# Reading the interface of a minibinder for a MarR regulator

The target was a MarR family transcriptional regulator from Megasphaera.

Target sequence: MNYLHAGHDFGIINMRSQAYITEACQPWNLSYSEYVALMNLYDLDGCSQSELCKEMKADKALVARSLKTLEEKGYVCRRQKDGDRRFKFIYLTPKARGIQGELEGLLETWITYLVEGFEEAKRDEMFAMMHAVAERASNVSMSDVKNEGEMKR

Starting minibinder sequence: MKLSEEKLVAIIKEQLKKNGISEDDENYDFYISQYVKMFGGSDDPQDVIDEIELGFSFFDLFLKR

This is the structural model for those sequences.
Amino acid sequence: MNYLHAGHDFGIINMRSQAYITEACQPWNLSYSEYVALMNLYDLDGCSQSELCKEMKADKALVARSLKTLEEKGYVCRRQKDGDRRFKFIYLTPKARGIQGELEGLLETWITYLVEGFEEAKRDEMFAMMHAVAERASNVSMSDVKNEGEMKR
Amino acid sequence: MKLSEEKLVAIIKEQLKKNGISEDDENYDFYISQYVKMFGGSDDPQDVIDEIELGFSFFDLFLKR
């Protein structure tokens, strides 16, 4: 197994997934970032922008622009809490709720396509292993890794 | 208004570099072609930058089962 291909494989999967979502969302006039925001809001209806940024792992400016365009398109609205104009909470509109199943279906269709041909137990095992790798990567220090990557000199 | 393909490609190359994908990557030209297809016709360089960056987080955002 050539371990150098693992990094390339992740890159391909990420980029192709973004391309798929971007194209598939055209019927609803949604960008990729707007899709990501809505998908998170379906679980976080009524959250603050700060909470949404954390869940999206995205820059505040990107999130603010996405929320502005989503509001203009009628997918979200923002309300102040108790007259505090500095904090706004983000709520899904009926328009956004009306397409929730379709947007969730896009992701399900894509993932099902990617893992087609694997038995269910094997798919579960693969996702569990991917999660374990991601957890290890999230907790790594550079001192743990630096000597493995520097063979030349 | 509309970014030229040349300018769009320059933005894409910078984002690939930022995300650790070198010109020696066997998939380098493939990444460029796909991003050109995805963002052709864009008129805001910052939107392209931000969308590419968000795309590199796909697994973190969606594959939590």

Every structure and every verdict on binding here came from computation, not measurement.

## Hydrophobic positions on helices 2 and 3

Trial 1 made Phe59Leu in binder helix 3, which was predicted to leave the association with the target about the same. The phenylalanine had rested against target Phe10, Ile13 and Met130, with a backbone hydrogen bond to target Asn14. Leucine kept all of these except Ile13, suggesting that this greasy patch did not require an aromatic ring. The starting design remained the incumbent, the best design so far.

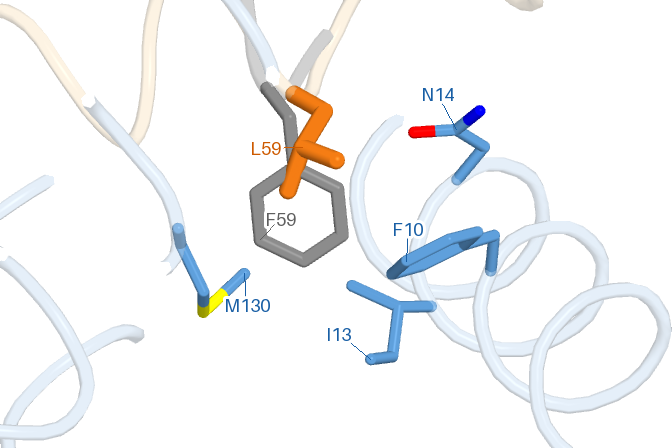
Phe59Leu is shown with the old side chain in gray, the new one in orange, and target Phe10, Ile13, Asn14 and Met130 in blue. Each close-up shows one of several predicted models, with close polar atoms joined by dashes; a bond that most other predictions lack is treated as absent in the text.

In trial 2, the helix 2 variant Phe30Tyr + Tyr35Pro was predicted to bind worse and was dropped. Both original rings had touched target Met15, and binder Phe30 also reached target Ile12 and Arg16. The variant could not be placed reliably. Proline lacks the amide hydrogen that helical bonding uses, making it a natural suspect, but neither mutation was tested alone.

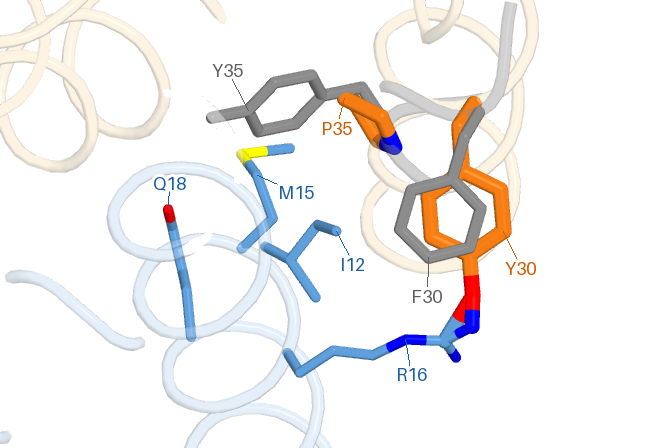
Phe30Tyr + Tyr35Pro is shown with target Ile12, Met15, Arg16 and Gln18.

## Along helix 3 and its neighbors

Trial 3 grafted Asp50Leu + Ile52Lys onto the incumbent's helix 3 and loosened its predicted grip, so the pair was discarded. Binder Asp50 had leaned on target Leu62 and formed a salt bridge with target Arg65, while binder Ile52 only grazed target Gln18. No trustworthy pose emerged. Removing an acid beside an arginine could have hurt, as could adding the lysine.

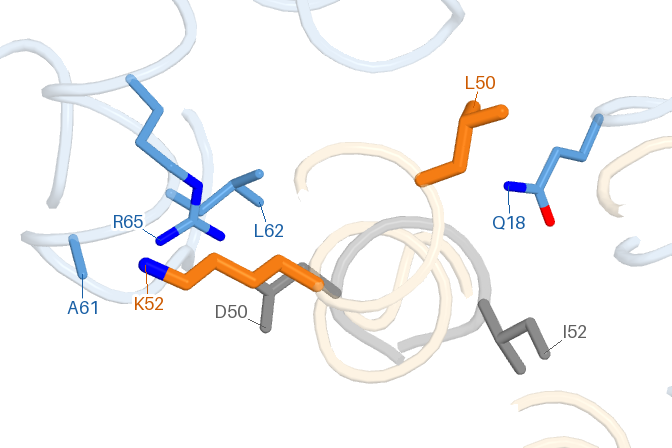
Asp50Leu + Ile52Lys is laid onto the earlier design's pose, beside target Gln18, Ala61, Leu62 and Arg65.

With Asp25Asn + Leu61Phe in trial 4, affinity was expected to stay about level, and the incumbent stood. In a binder loop, Asp25 had hydrogen-bonded to target His8, which asparagine only brushed. On helix 3, Phe61 kept the leucine's contact with target Val36 but exchanged target Met56 for Tyr35 and Met39. Gains and losses, including several elsewhere, may have cancelled.

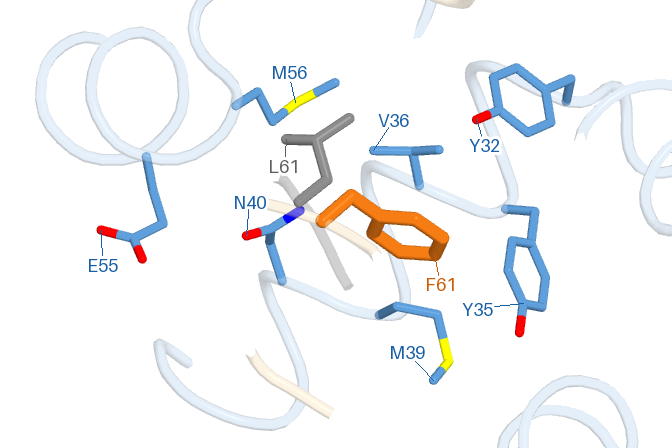
Leu61Phe is shown among target residues including Tyr35, Val36, Met39 and Met56.

According to the prediction, Phe62Ile in trial 5 probably did little to affinity, and it was not kept. Near the end of helix 3, the ring had spanned target Tyr35, Val36, Met39 and Leu107, whereas isoleucine touched target Ile111 instead. New packing elsewhere, including binder Glu51 against target Tyr32, may have compensated for the narrower reach.

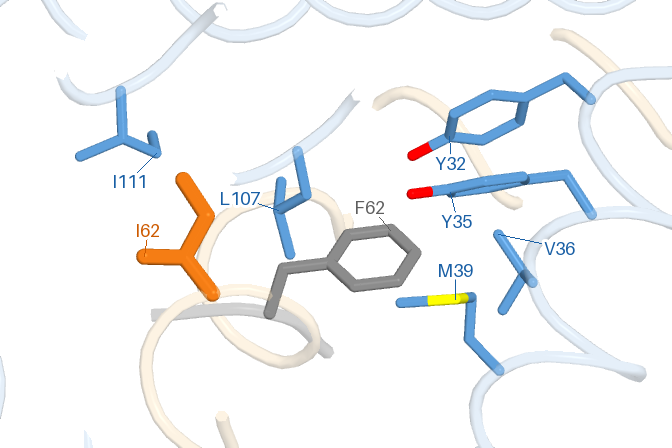
Phe62Ile is shown with target Tyr32, Tyr35, Val36, Met39, Leu107 and Ile111.

With Phe58Tyr + Leu63Met in trial 6, the modelled binder held the target about as firmly, leaving the incumbent in place. Binder Phe58 had lain against target Asn14, Ser17, Leu107 and Ile111. Tyrosine instead met target Val36 and Met56 and hydrogen-bonded to Asn40. Binder position 63 shifted from target Met130 to His131 and Ala134. Helix 3 thus found different partners with no evident net benefit.

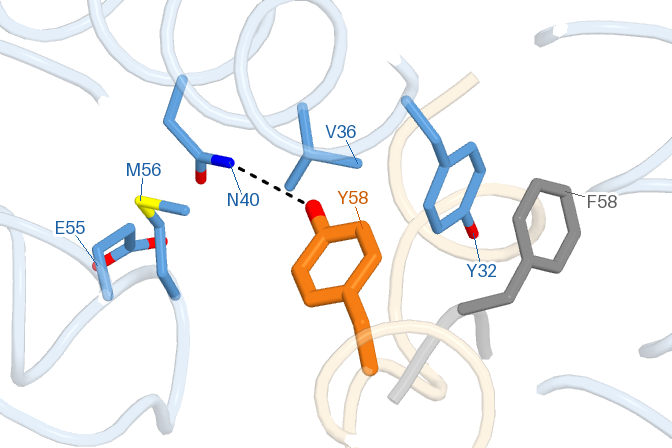
Phe58Tyr is shown with the old binder laid onto the new pose, near target Tyr32, Val36, Asn40, Glu55 and Met56.

## Around target Gln18 and the binder's loops

Relative to the incumbent, Met38His + Lys64Ser in trial 7 weakened the predicted association and was rejected. Binder Met38, on helix 2, had nestled against target Met15, Gln18, Ala19 and Thr22, while Lys64 in the binder's tail had no steady partner. The variant's placement was uncertain. A rigid, polar histidine may have fitted poorly where flexible methionine had served, although the serine's share remained unknown.

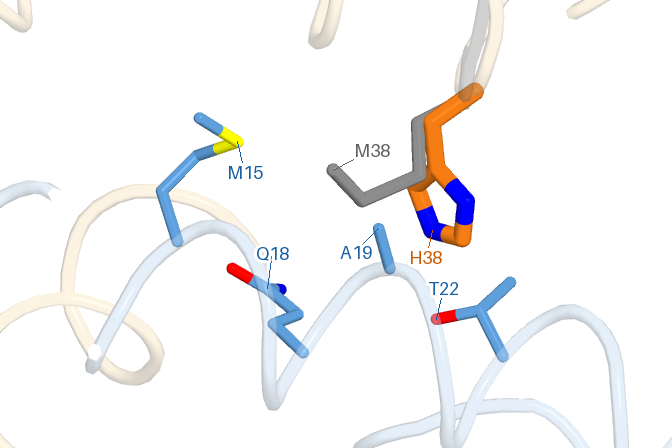
Met38His is laid onto the earlier design's pose, beside target Met15, Gln18, Ala19 and Thr22.

In trial 8, the Glu51Asp + Phe59Leu variant was predicted to bind better and became the incumbent. On helix 3, Glu51 had hydrogen-bonded to the side chain and backbone of target Ser33, with a backbone hydrogen bond to target Gln18. Aspartate preserved these, added another backbone bond with Ser33 and packed against target Tyr32. Binder Leu59 now only skimmed target Asn14, while binder Tyr35 gained a hydrogen bond to target Gln18.

Because Phe59Leu alone had been neutral, the gain probably came from Glu51Asp, by itself or together with the leucine. Aspartate carries the same charge on a chain one carbon shorter, which may have seated the helix more snugly.

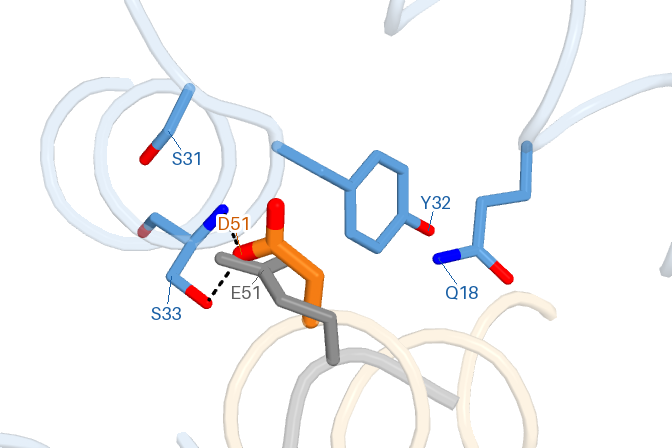
Glu51Asp is shown with target Gln18, Ser31, Tyr32 and Ser33.

Adding Glu26Trp to the incumbent in trial 9 left its predicted grip essentially unchanged, and the mutation was set aside. This loop glutamate had touched target His8, and tryptophan reached target His5 as well. Meanwhile, the binder's tail lost contacts with target Glu55 and Met39, possibly offsetting the larger ring's contribution.

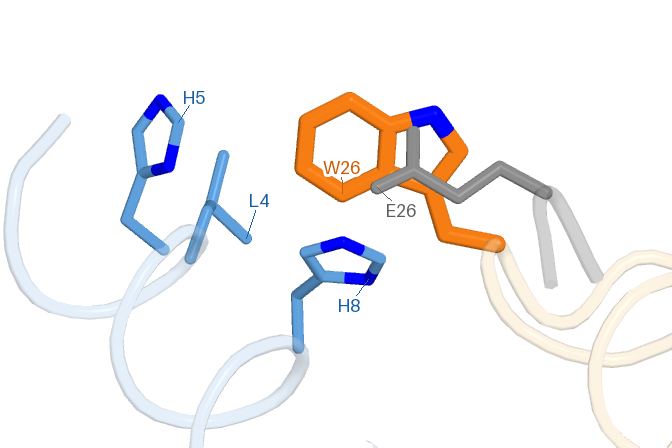
Glu26Trp is shown with target Leu4, His5 and His8.

## Polar positions on helices 3 and 2

With Asp50Gln in trial 10, affinity was expected to fall, so the aspartate stayed. It had contacted target Leu62 and paired with target Arg65, and the variant gave no dependable pose for comparison. Glutamine can hydrogen-bond but has no charge. Since neutral leucine here had also accompanied a decline in trial 3, the salt bridge probably mattered.

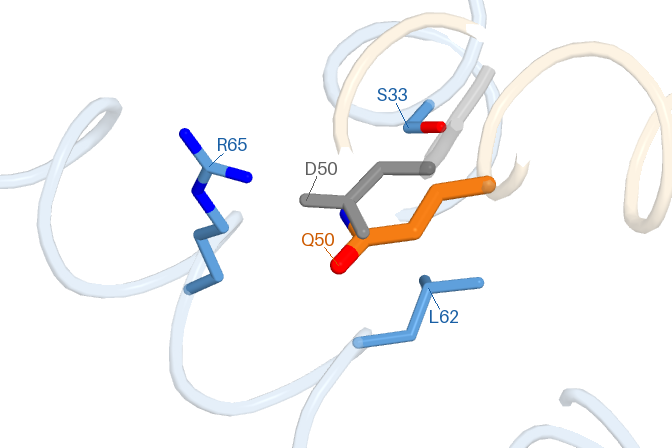
Asp50Gln is shown with target Ser33, Leu62 and Arg65.

By the computation, Asn27Leu + Asp51Leu in trial 11 lowered affinity sharply, and both were discarded. Binder Asn27 had made only glancing loop contacts with target His8 and Ile12, whereas binder Asp51 had supported the hydrogen bonds around target Ser33. No reliable complex emerged. A leucine side chain cannot make such bonds, so position 51 was the likelier cause, though the trial did not isolate it.

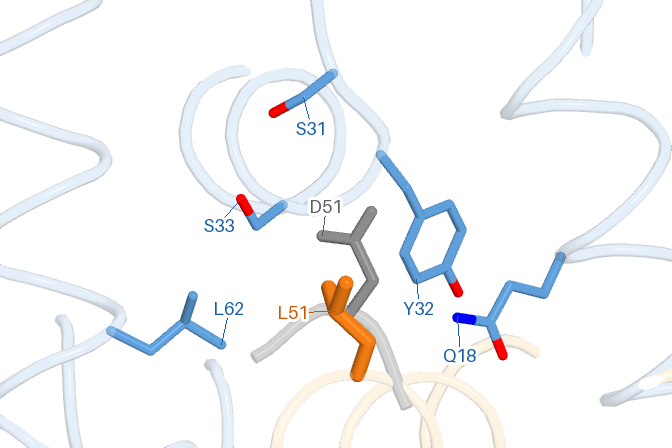
Asp51Leu is shown with target Gln18, Ser31, Tyr32, Ser33 and Leu62.

With Gln34Glu in trial 12, the binder was predicted to hold the target more firmly, and this variant became the incumbent. On helix 2, glutamine had packed against target Met15 and hydrogen-bonded to target Arg16. Glutamate kept the packing and turned the hydrogen bond into a salt bridge. The two side chains are nearly identical in shape, so complementary charge was the simplest explanation.

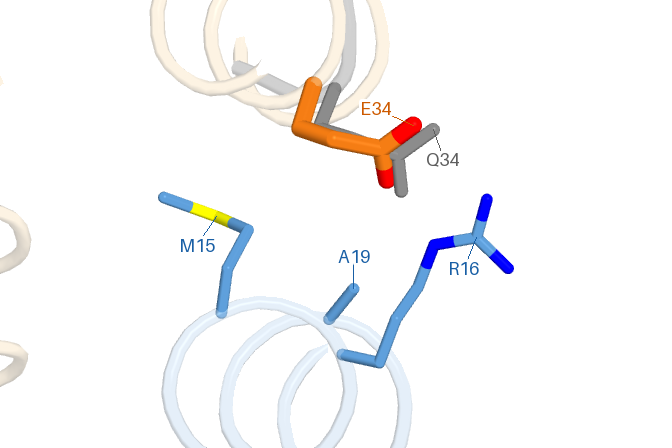
Gln34Glu is shown with target Met15, Arg16 and Ala19.

## The middle of helix 3

Compared with the incumbent, Phe56Arg in trial 13 did not appreciably alter the predicted association and was not adopted. Phenylalanine had scarcely reached target Asn14, and arginine only brushed target Asn14 and Lys57. Such a drastic chemical swap was probably tolerated because neither side chain engaged the target much.

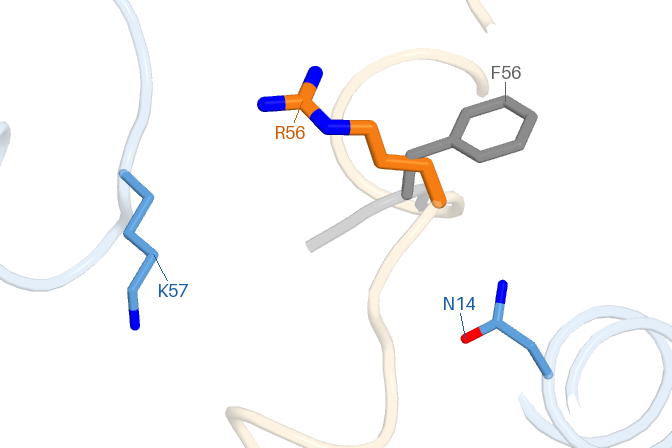
Phe56Arg is shown with target Asn14 and Lys57.

Trial 14 tested Phe58Tyr alone, and the variant was predicted to bind about equally well, so phenylalanine stayed. The incumbent's ring had contacted target Ser17, Ile21, Tyr32 and Leu107, while tyrosine lay against target Val36. Binder Phe62 picked up target Ser17 and Trp110, perhaps covering some of the vacated surface.

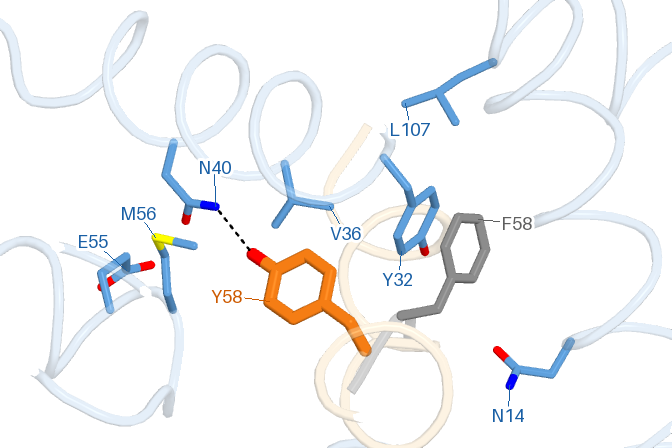
Phe58Tyr is shown among target residues including Asn14, Tyr32, Val36 and Leu107.

Grafting Ser57Lys + Asp60Glu onto the incumbent in trial 15 improved its predicted grip, and both were carried forward. Binder Ser57 had hardly touched target Met56, whereas the new lysine hydrogen-bonded to the backbone of target Lys57. Binder Asp60 had formed a salt bridge with that same target lysine; glutamate instead packed against it and hydrogen-bonded to target Ser138. Longer side chains may have brought new polar partners within reach, but contacts also shifted elsewhere, and neither mutation could be credited separately.

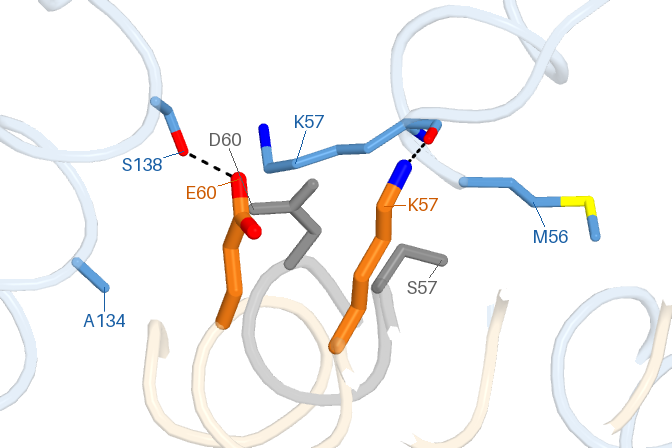
Ser57Lys + Asp60Glu is shown with target Met56, Lys57, Ala134 and Ser138.

## Aromatic positions facing target Met15 and Leu107

With Phe30Leu in trial 16, affinity was expected to rise, and the variant became the incumbent. The helix 2 ring had touched target Ile12, Met15 and Arg16, but leucine retained only Met15. Elsewhere, binder Leu54 gained a backbone hydrogen bond to target Tyr32, and binder Glu26 lost its hydrogen bond to target His8. These contacts did not clearly explain the improvement.

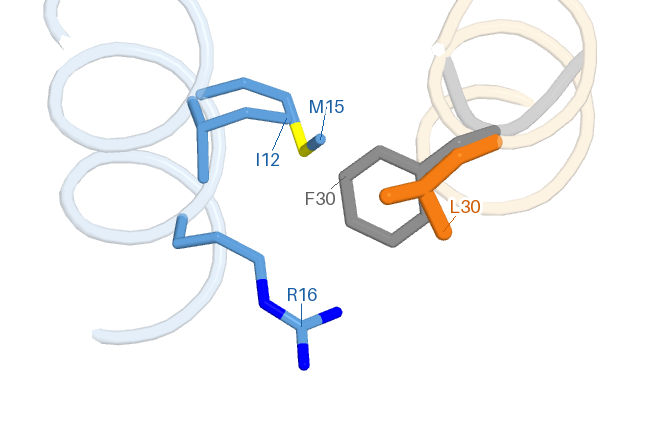
Phe30Leu is shown with target Ile12, Met15 and Arg16.

As modelled, Phe62Val in trial 17 probably lowered affinity, and it was rejected. Of the ring's partners, target Tyr35, Val36, Met39 and Leu107, valine retained only Leu107. Neighboring binder Leu63 also lost target Met130. Isoleucine had been tolerated here in an earlier incumbent, so insufficient bulk was a more plausible cause than the loss of aromaticity itself.

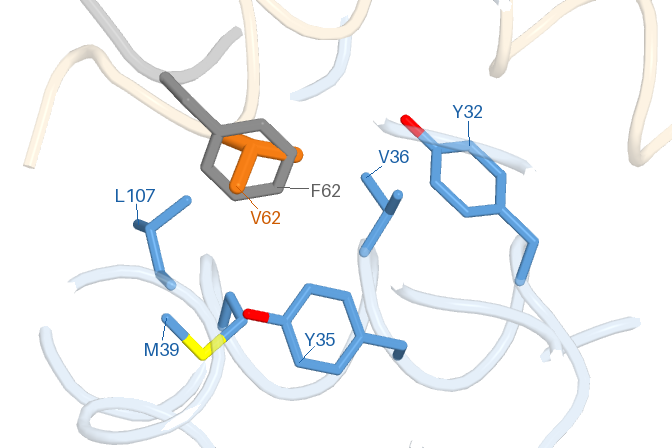
Phe62Val is shown with target Tyr32, Tyr35, Val36, Met39 and Leu107.

## The whole interface

The best design was the incumbent from trial 16, predicted to bind far better than the starting design. It carried Phe30Leu + Gln34Glu + Glu51Asp + Ser57Lys + Phe59Leu + Asp60Glu.

Final sequence: MKLSEEKLVAIIKEQLKKNGISEDDENYDLYISEYVKMFGGSDDPQDVIDDIELGFKFLELFLKR

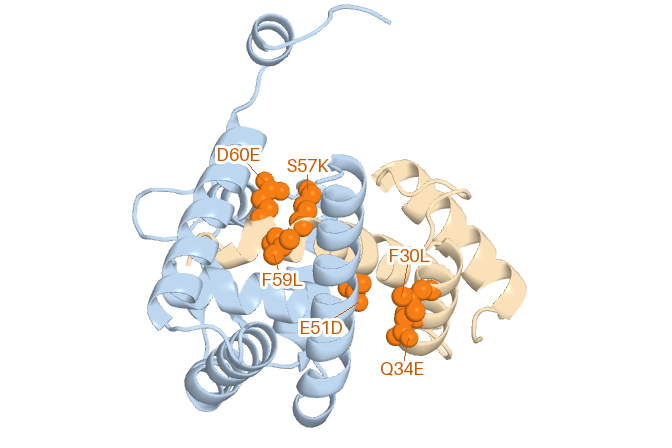
The final complex is shown with the target in pale blue, the binder in pale orange, and side chains that differ from the start as orange spheres.

The predictions favored a binder with well-placed acids: aspartate at position 51 for the hydrogen bonds around target Ser33, aspartate at 50 opposite target Arg65, and glutamate at 34 opposite target Arg16. They also favored binder Lys57 and Glu60, as a pair, beside target Lys57.

Alongside these polar contacts, they favored hydrophobic packing. On helix 3, binder Phe58, Leu59, Leu61 and Phe62 covered largely nonpolar target surface. These positions tolerated some exchange among sizeable side chains, but position 62 appeared to need more bulk than valine. On helix 2, leucine was preferred to phenylalanine at position 30, with binder Tyr35 and Met38 retained around target Met15 and Gln18.

The predictions argued against neutralizing binder Asp50 and, on the less certain evidence of paired mutations, against leucine at 51, proline at 35 or histidine at 38. Tryptophan at loop position 26 and arginine at the lightly engaged position 56 offered no predicted advantage.